# Editing a nanobody against a Micromonospora acyl carrier protein

The target is an acyl carrier protein from Micromonospora, or one domain of it: MPEHPTHPLLTVANFVEVFETCYRSVTRIDRSVAPTDRLQDLRIDSLHLMEILVALEEHYRIRLVDNEEVARVESVSELHHLVAQQLDERAEAA

The starting nanobody, numbered sequentially along its chain: QVQLVETGGGLVQPGGSLRLSCTASGFKSPIYFWTWYRQAPGKQRELVAVINVAKDEANYTDSVRGRFTISRDNTKNMVYLQMNSLKPEDTAVYYCNVNLSRSWGQGTQVTVSS

Predicted starting complex, target first:
Amino acid sequence: MPEHPTHPLLTVANFVEVFETCYRSVTRIDRSVAPTDRLQDLRIDSLHLMEILVALEEHYRIRLVDNEEVARVESVSELHHLVAQQLDERAEAA
Amino acid sequence: QVQLVETGGGLVQPGGSLRLSCTASGFKSPIYFWTWYRQAPGKQRELVAVINVAKDEANYTDSVRGRFTISRDNTKNMVYLQMNSLKPEDTAVYYCNVNLSRSWGQGTQVTVSS
Repeated sequence: MPEHPTHPLLTVANFVEVFETCYRSVTRIDRSVAPTDRLQDLRIDSLHLMEILVALEEHYRIRLVDNEEVARVESVSELHHLVAQQLDERAEAA
Repeated sequence: QVQLVETGGGLVQPGGSLRLSCTASGFKSPIYFWTWYRQAPGKQRELVAVINVAKDEANYTDSVRGRFTISRDNTKNMVYLQMNSLKPEDTAVYYCNVNLSRSWGQGTQVTVSS
């Protein structure tokens, strides 16, 4: 099996672009975001995280908050992975 | 189906206090996030406070920080919002939620007025 394939519609670059848009809207901080950035270094607290999660759920038409790993998420790349998992699960359920 | 019941609202003078309560039931997964929102007339519902259970962390919007305290009772599946130093700007219907569910309760009205 491939070693952790990226969902066809969710490359790291595309996700980071969406995340940056949500991030700027929620925090009003205009900075570049890298996949390896930690949420604490982006100054994302749990209130910001909830607002970002709402925006991501709306954009991708998925549920994120049913997963303990989402509540524990610490980096942008971890969040990308969790979103990709939910997109795969949605496609399989359809 | 998630069911949420908010209580504890009322009419109070500026500078007063109220304690809101919320009972959650019908959820199918553990609760990772407890939230309080409020909605003033003609405005969108806004997030007020959150507990991230996994990180044991509470956070607040700037307008209520230092005045409001979110807390929970693990044994009763309840969340609370202690509201002190209330201002007319805090007048709204208050709603709780769990895990960003799409279910909403009736809310509880808080009115701060002389």

All structures here are predictions, and the effect of each edit is inferred from them, not measured.

## Target Ser46 and the rim of the site

The first step makes two edits to the nanobody, P30K in CDR1 and N52L in CDR2. Pro30 has no steady contact with the target, whereas Asn52 hydrogen-bonds to target Ser46 and to the backbone of target Ala71. The pair ranks far worse and is dropped. No reliable complex is predicted, perhaps because leucine's side chain cannot make either bond, though this step alone cannot separate the edits.

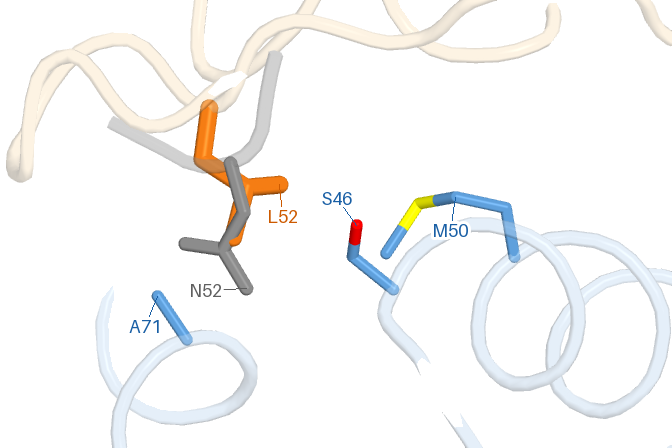
N52L with target Ser46, Met50 and Ala71, showing the old side chain in gray, the new one in orange and target residues in blue. The close-ups each come from a single predicted structure, whose polar contacts are dashed; the text counts only contacts that most of the models share.

Next comes P30K alone, again replacing a proline that makes no lasting contact. The edit is expected to help, and this variant becomes the working design. Lys30 also stays clear of the target, and binder Tyr32 loses touch with target Asp66, so the contacts do not explain the gain. The result does point to N52L as the harmful half of the first step.

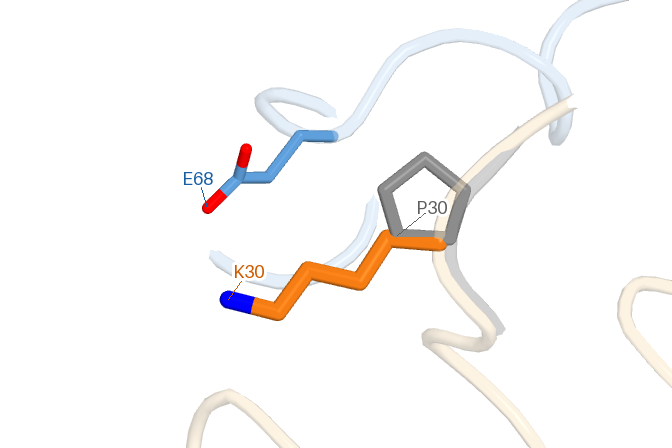
P30K with target Glu68.

R102W, in CDR3, replaces an arginine that forms a salt bridge with target Glu57 but also lies near the like-charged target Arg63. The predicted effect is negative, and Arg102 stays. Trp102 rests against target Arg63, and framework Leu47 gains contact with target Glu51. At this stage, the lost salt bridge probably outweighs any relief from repulsion.

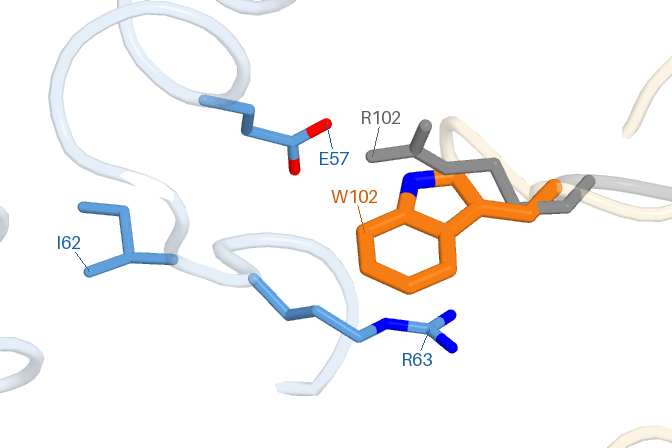
R102W with target Glu57, Ile62 and Arg63.

The following step pairs S29Y with K30P, which restores the original proline. Neither Ser29 nor Lys30 touches the target consistently. This variant ranks worse and is set aside. Tyr29 reaches target Asp66, while Pro30 again stands apart. Undoing P30K could account for the decline, so the tyrosine's own effect is unknown.

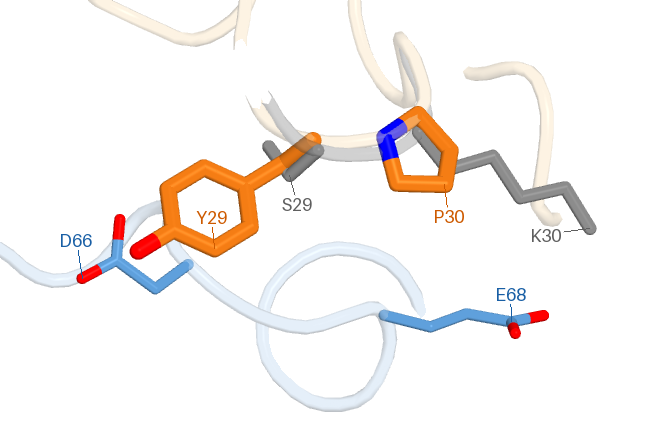
S29Y and K30P with target Asp66 and Glu68.

## CDR2 and CDR3 on either side of the site

K55D reverses a charge in CDR2, where Lys55 lies against target Arg72 and hydrogen-bonds to the backbone of target Val73. The edit is expected to hurt badly, so the lysine remains. The variant cannot be placed on the target with confidence. An acid beside an arginine might look attractive, but aspartate probably lacks what matters here: a long side chain that can donate a hydrogen bond to the backbone.

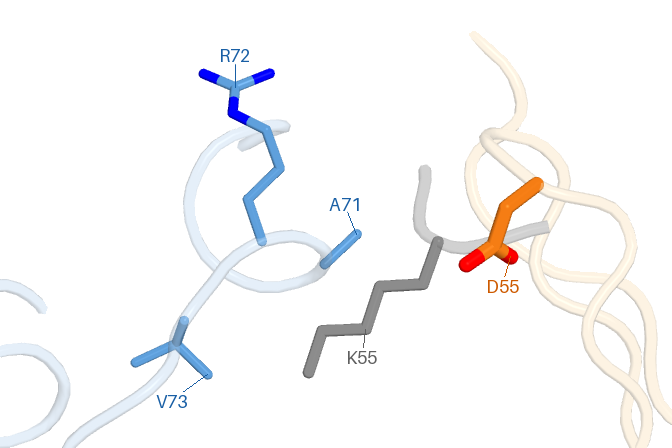
K55D, laid onto the earlier design's pose, with target Ala71, Arg72 and Val73.

E57I removes a CDR2 glutamate that hydrogen-bonds to target Ser46. It ranks worse and is not kept. Ile57 finds no steady partner, binder Asn52 loses its own bond to Ser46, and binder Phe33 parts from target Leu53. The two polar side chains appear to hold the target's serine together, so that removing one unsettles the other.

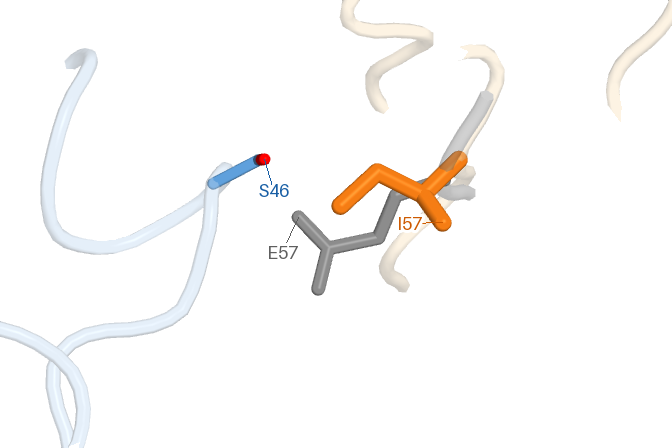
E57I with target Ser46.

A58I in CDR2 comes together with L100R in CDR3. Ala58 makes no regular contact. Leu100 sits against target Met50, Val54 and Val65, and its backbone hydrogen-bonds to target Arg63. The predicted effect is positive, and both edits enter the working design.

Ile58 remains away from the target. Arg100 keeps the backbone bond, lies along target Met50 and Leu53, forms salt bridges with target Glu57 and Asp66, and hydrogen-bonds to the backbone of target Leu64. Arginine plausibly suits this spot, despite the nearby target Arg63, because its stem covers nonpolar surface while its tip reaches acids. An indirect contribution from Ile58 cannot be excluded.

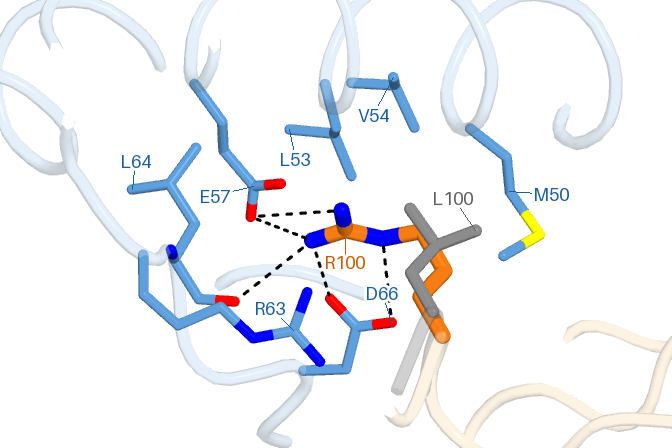
L100R with target Met50, Leu53, Val54, Glu57, Arg63, Leu64 and Asp66.

K55W puts a large ring in place of the lysine that meets target Arg72 and the Val73 backbone. The variant ranks much worse and is discarded. Trp55 settles against different target residues, Leu39, Gln40, Ile44, Asp45 and Leu49, while binder Asn52 and Ala54 lose their links to target Ala71. The new packing seems to come at the price of pulling CDR2 out of position.

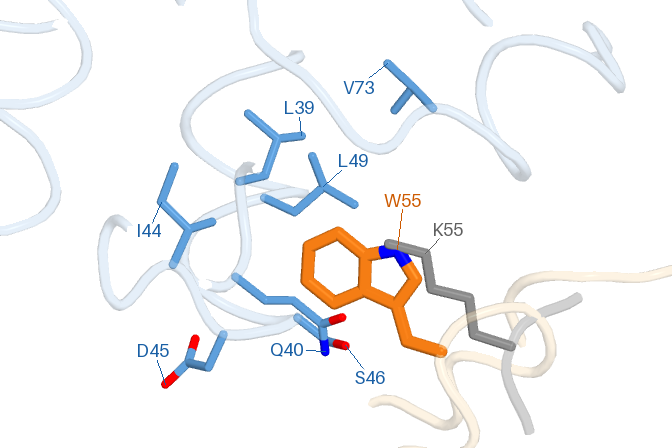
K55W with target Leu39, Gln40, Ile44, Asp45, Leu49 and Val73.

E57Y and R100H then change both loops at once. Binder Glu57 bonds to the side chain and backbone of target Ser46, and Arg100 bridges to target Glu57 and Asp66. The predicted effect is strongly negative, and neither edit is retained. With no dependable pose, the reason is a guess: tyrosine may be too bulky beside the serine, and histidine too short and weakly charged to replace arginine.

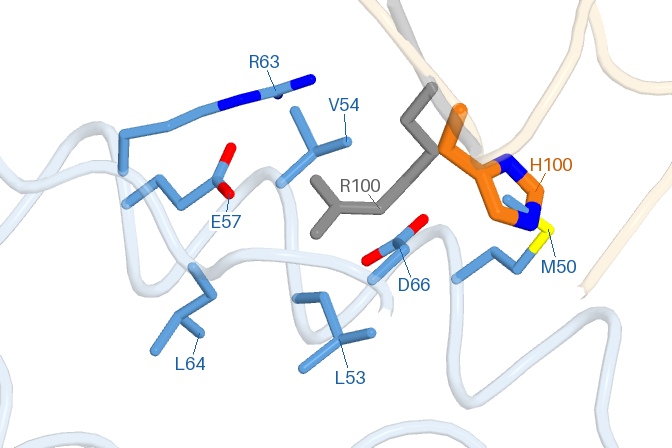
R100H, laid onto the earlier design's pose, with target Met50, Leu53, Glu57, Arg63 and Asp66.

## The target's stretch from Val65 to Arg72

The next step combines F33I in CDR1 with A54Q in CDR2. Phe33 touches target Met50, Asp66 and Ala71. Ala54 nestles against target Ala71 and Arg72, with a backbone hydrogen bond to the latter. Together the edits are expected to hurt, and both are left behind. Ile33 no longer reaches target Asp66, and Gln54 keeps the packing but not the bond. Either loss could be responsible.

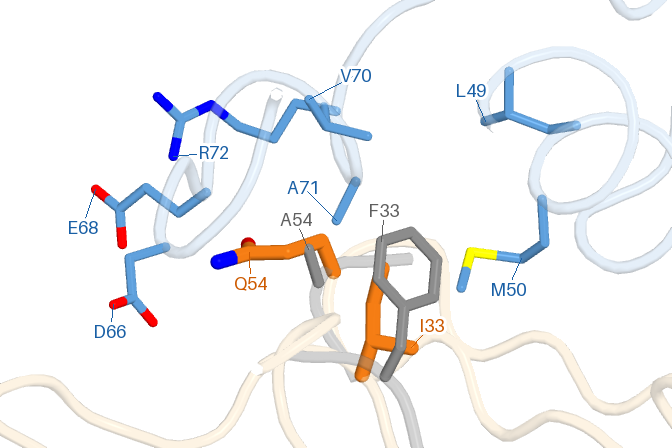
F33I and A54Q with target Met50, Asp66, Ala71 and Arg72.

Y32N and A54G shrink two side chains: CDR1's Tyr32, which covers target Asn67, Glu68 and Ala71, and Ala54, beside target Ala71 and Arg72. The ranking is essentially unchanged, and the working design stands. Gly54 only grazes its neighbours, but Asn32 hydrogen-bonds to the backbone of target Val65 and Asp66, and binder Lys30 forms a salt bridge with target Glu68. New polar contacts may be offsetting lost packing.

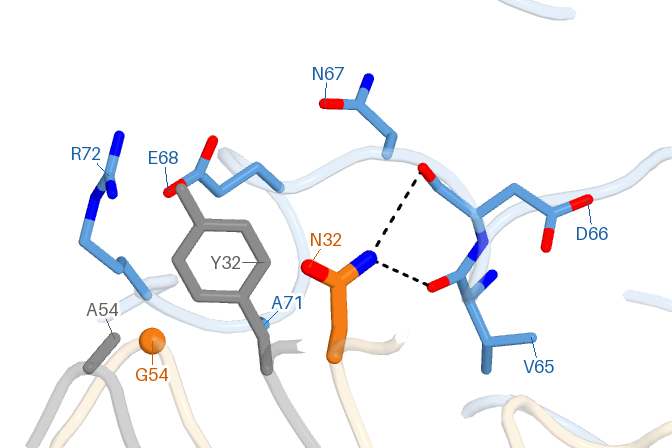
Y32N and A54G with target Val65, Asp66, Asn67, Glu68, Ala71 and Arg72.

Y32R and R100I replace the tyrosine over target Asn67, Glu68 and Ala71 and the arginine paired with target Glu57 and Asp66. The result ranks worse, so both old residues stay. Arg32 touches target Glu68 and Ala71 without forming a salt bridge. Ile100 fits against target Met50, Leu53, Val54 and Val65, much as leucine did. Losing the charged tip at 100 is a likely cost, although the two edits are not separated.

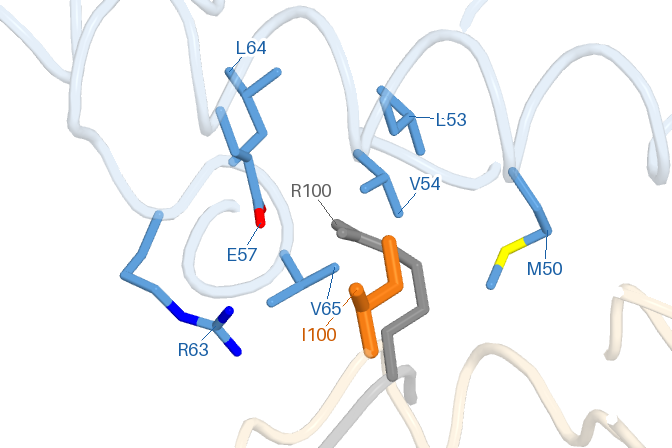
R100I with target Met50, Leu53, Val54, Glu57, Arg63 and Val65.

Y32E is tried with K55M, altering the tyrosine beside target Glu68 and the lysine bonded to the target Val73 backbone. This pair is expected to hurt severely and is rejected. No trustworthy pose emerges. Methionine has roughly lysine's length but cannot donate its hydrogen bond, in keeping with the earlier results at 55. Glu32 may also be repelled by target Asp66 and Glu68.

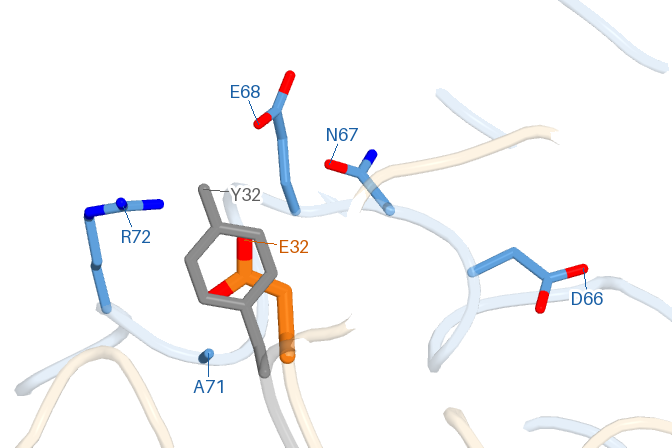
Y32E with target Asp66, Asn67, Glu68, Ala71 and Arg72.

Y32D and A54L revisit Tyr32, on target Asn67, Glu68 and Ala71, and Ala54, on target Ala71 and Arg72. The predicted effect is negative, and the working design is unchanged. Asp32 bonds to the backbone of target Glu68, and binder Lys30 pairs with that glutamate. Leu54, however, trades target Arg72 for Glu68 and loses the backbone bond. As with glutamine, a bigger residue at 54 may fit poorly, though the added acid at 32 could share the blame.

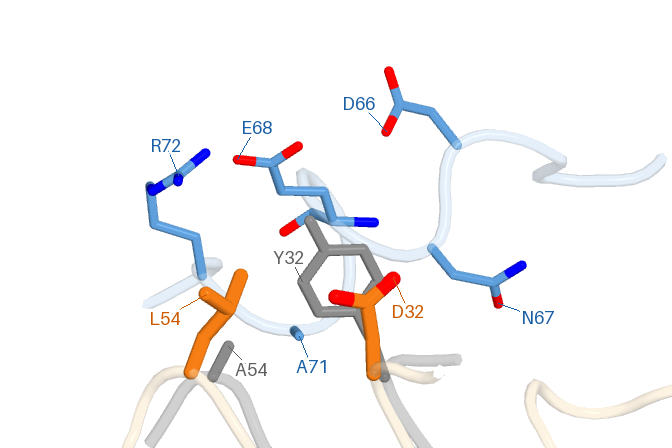
Y32D and A54L with target Asp66, Asn67, Glu68, Ala71 and Arg72.

## Around target Met50, Arg63 and Asp66

F33L arrives with R102L. Phe33 contacts target Met50, Asp66 and Ala71, while Arg102 now merely sits near target Arg63, without its earlier salt bridge. The predicted effect is neutral, and the edits are not adopted. Leu33 keeps target Met50 and Ala71, and Leu102 leans on target Arg63. Arg102 may have become dispensable once Arg100 took over target Glu57, or a small gain and loss may cancel.

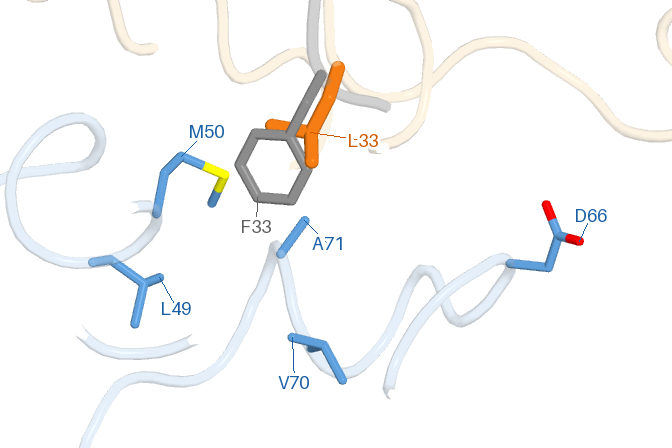
F33L with target Leu49, Met50, Asp66, Val70 and Ala71.

Y32K is paired with V50F in CDR2. Tyr32 lies on target Asn67, Glu68 and Ala71, and Val50 fits against target Ser46, Leu47 and Met50. The variant ranks far worse and goes no further. Lys32 gains a salt bridge with target Glu68, but Phe50 loses target Leu47, and binder Glu57 loses its bond to the target Ser46 backbone. The ring may crowd this snug region, though the lysine could also contribute.

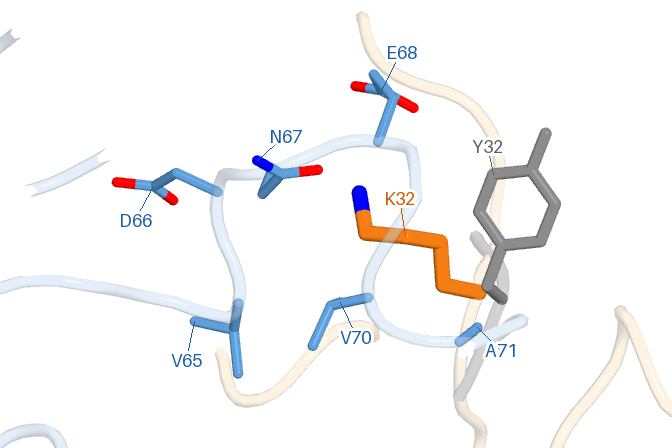
Y32K with target Val65, Asp66, Asn67, Glu68, Val70 and Ala71.

S101A and R102K are conservative edits in CDR3, where Ser101 just brushes target Arg63 and Arg102 lies near it. They are expected to make little difference and are not carried forward. Ala101 has no steady contact, and Lys102 scarcely reaches target Arg63. Both positions now appear peripheral.

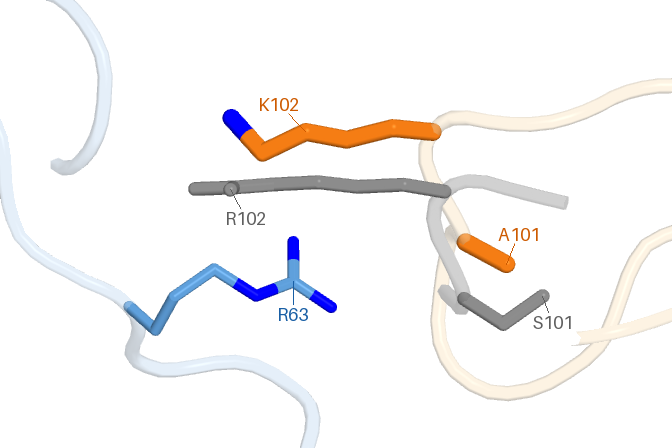
S101A and R102K with target Arg63.

F33W in CDR1 is combined with N59S in CDR2. Phe33 touches target Met50, Asp66 and Ala71, while Asn59 hydrogen-bonds to target Asp45 and the Ser46 backbone. The pair ranks better and joins the working design.

Trp33 spreads across target Ser46, Leu49, Met50, Leu53, Val65 and Ala71, and hydrogen-bonds to the Val65 backbone. Ser59 gives up the bond to target Asp45, keeps the one to Ser46 and tucks against target Leu47. Tryptophan plausibly fills this mostly nonpolar patch better while offering a ring NH as a donor, but the credit belongs to the pair.

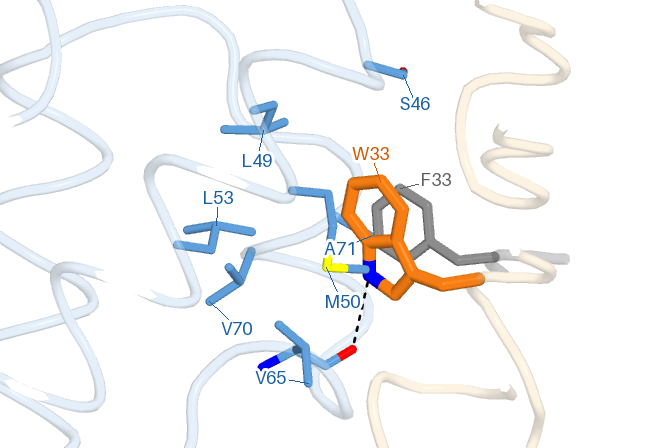
F33W with target Ser46, Leu49, Met50, Leu53, Val65 and Ala71.

S29A removes the hydroxyl from a CDR1 serine that only skims target Asp66. The variant ranks about the same, so Ser29 stays. Ala29 makes the same faint contact, suggesting that the hydroxyl adds little.

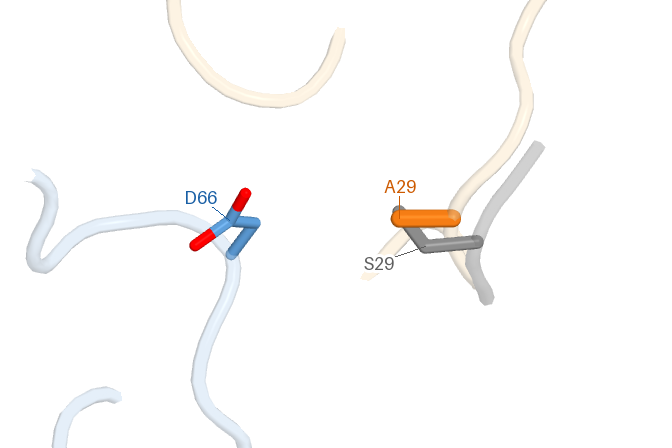
S29A with target Asp66.

## What this target wants from a binder

The best design carries P30K, F33W, A58I, N59S and L100R. It ranks far better than the start, and its interface is predicted with confidence.

Its sequence is: QVQLVETGGGLVQPGGSLRLSCTASGFKSKIYWWTWYRQAPGKQRELVAVINVAKDEISYTDSVRGRFTISRDNTKNMVYLQMNSLKPEDTAVYYCNVNRSRSWGQGTQVTVSS

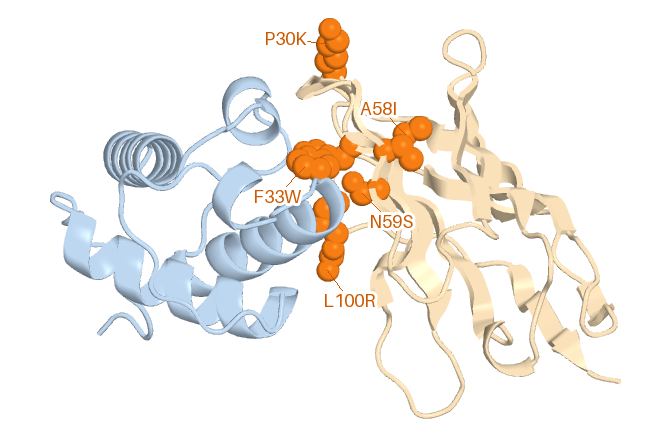
The final complex, with the target in pale blue, the binder in pale orange and the side chains that differ from the start as orange spheres.

The predictions favor a nonpolar center with well-placed hydrogen bonds around it. A large aromatic at binder position 33, tryptophan alongside Ser59 in the best design, covers the patch around target Met50 and Leu53. Binder Val50 and framework Leu47 cover target Leu47. Around target Ser46, the preferred binder residues are polar: Asn52, Glu57 and Ser59. At target Ala71 to Val73, the predictions favor a small residue at binder position 54 and lysine at 55, since every variant replacing that lysine ranks far worse.

Arginine is favored at binder position 100, though it is only ever changed alongside another edit. Its salt bridges are not seen in the final model, where it rests on target Met50 and Val54, so their importance is uncertain. Lys30 is preferred to proline without a clear structural reason. Binder Tyr32 covers target Asp66 to Glu68, and no variant replacing it ranks better. Positions 29 and 101 seem tolerant of small changes, as does 102 once Arg100 is present.

The predictions argue against nonpolar replacements at binder positions 52, 55 and 57, against an acid at 55 and, less certainly, against extra bulk at 50 or 54 and charge at 32. Here, a new contact seldom makes up for disturbing the hydrogen bonds that position CDR2.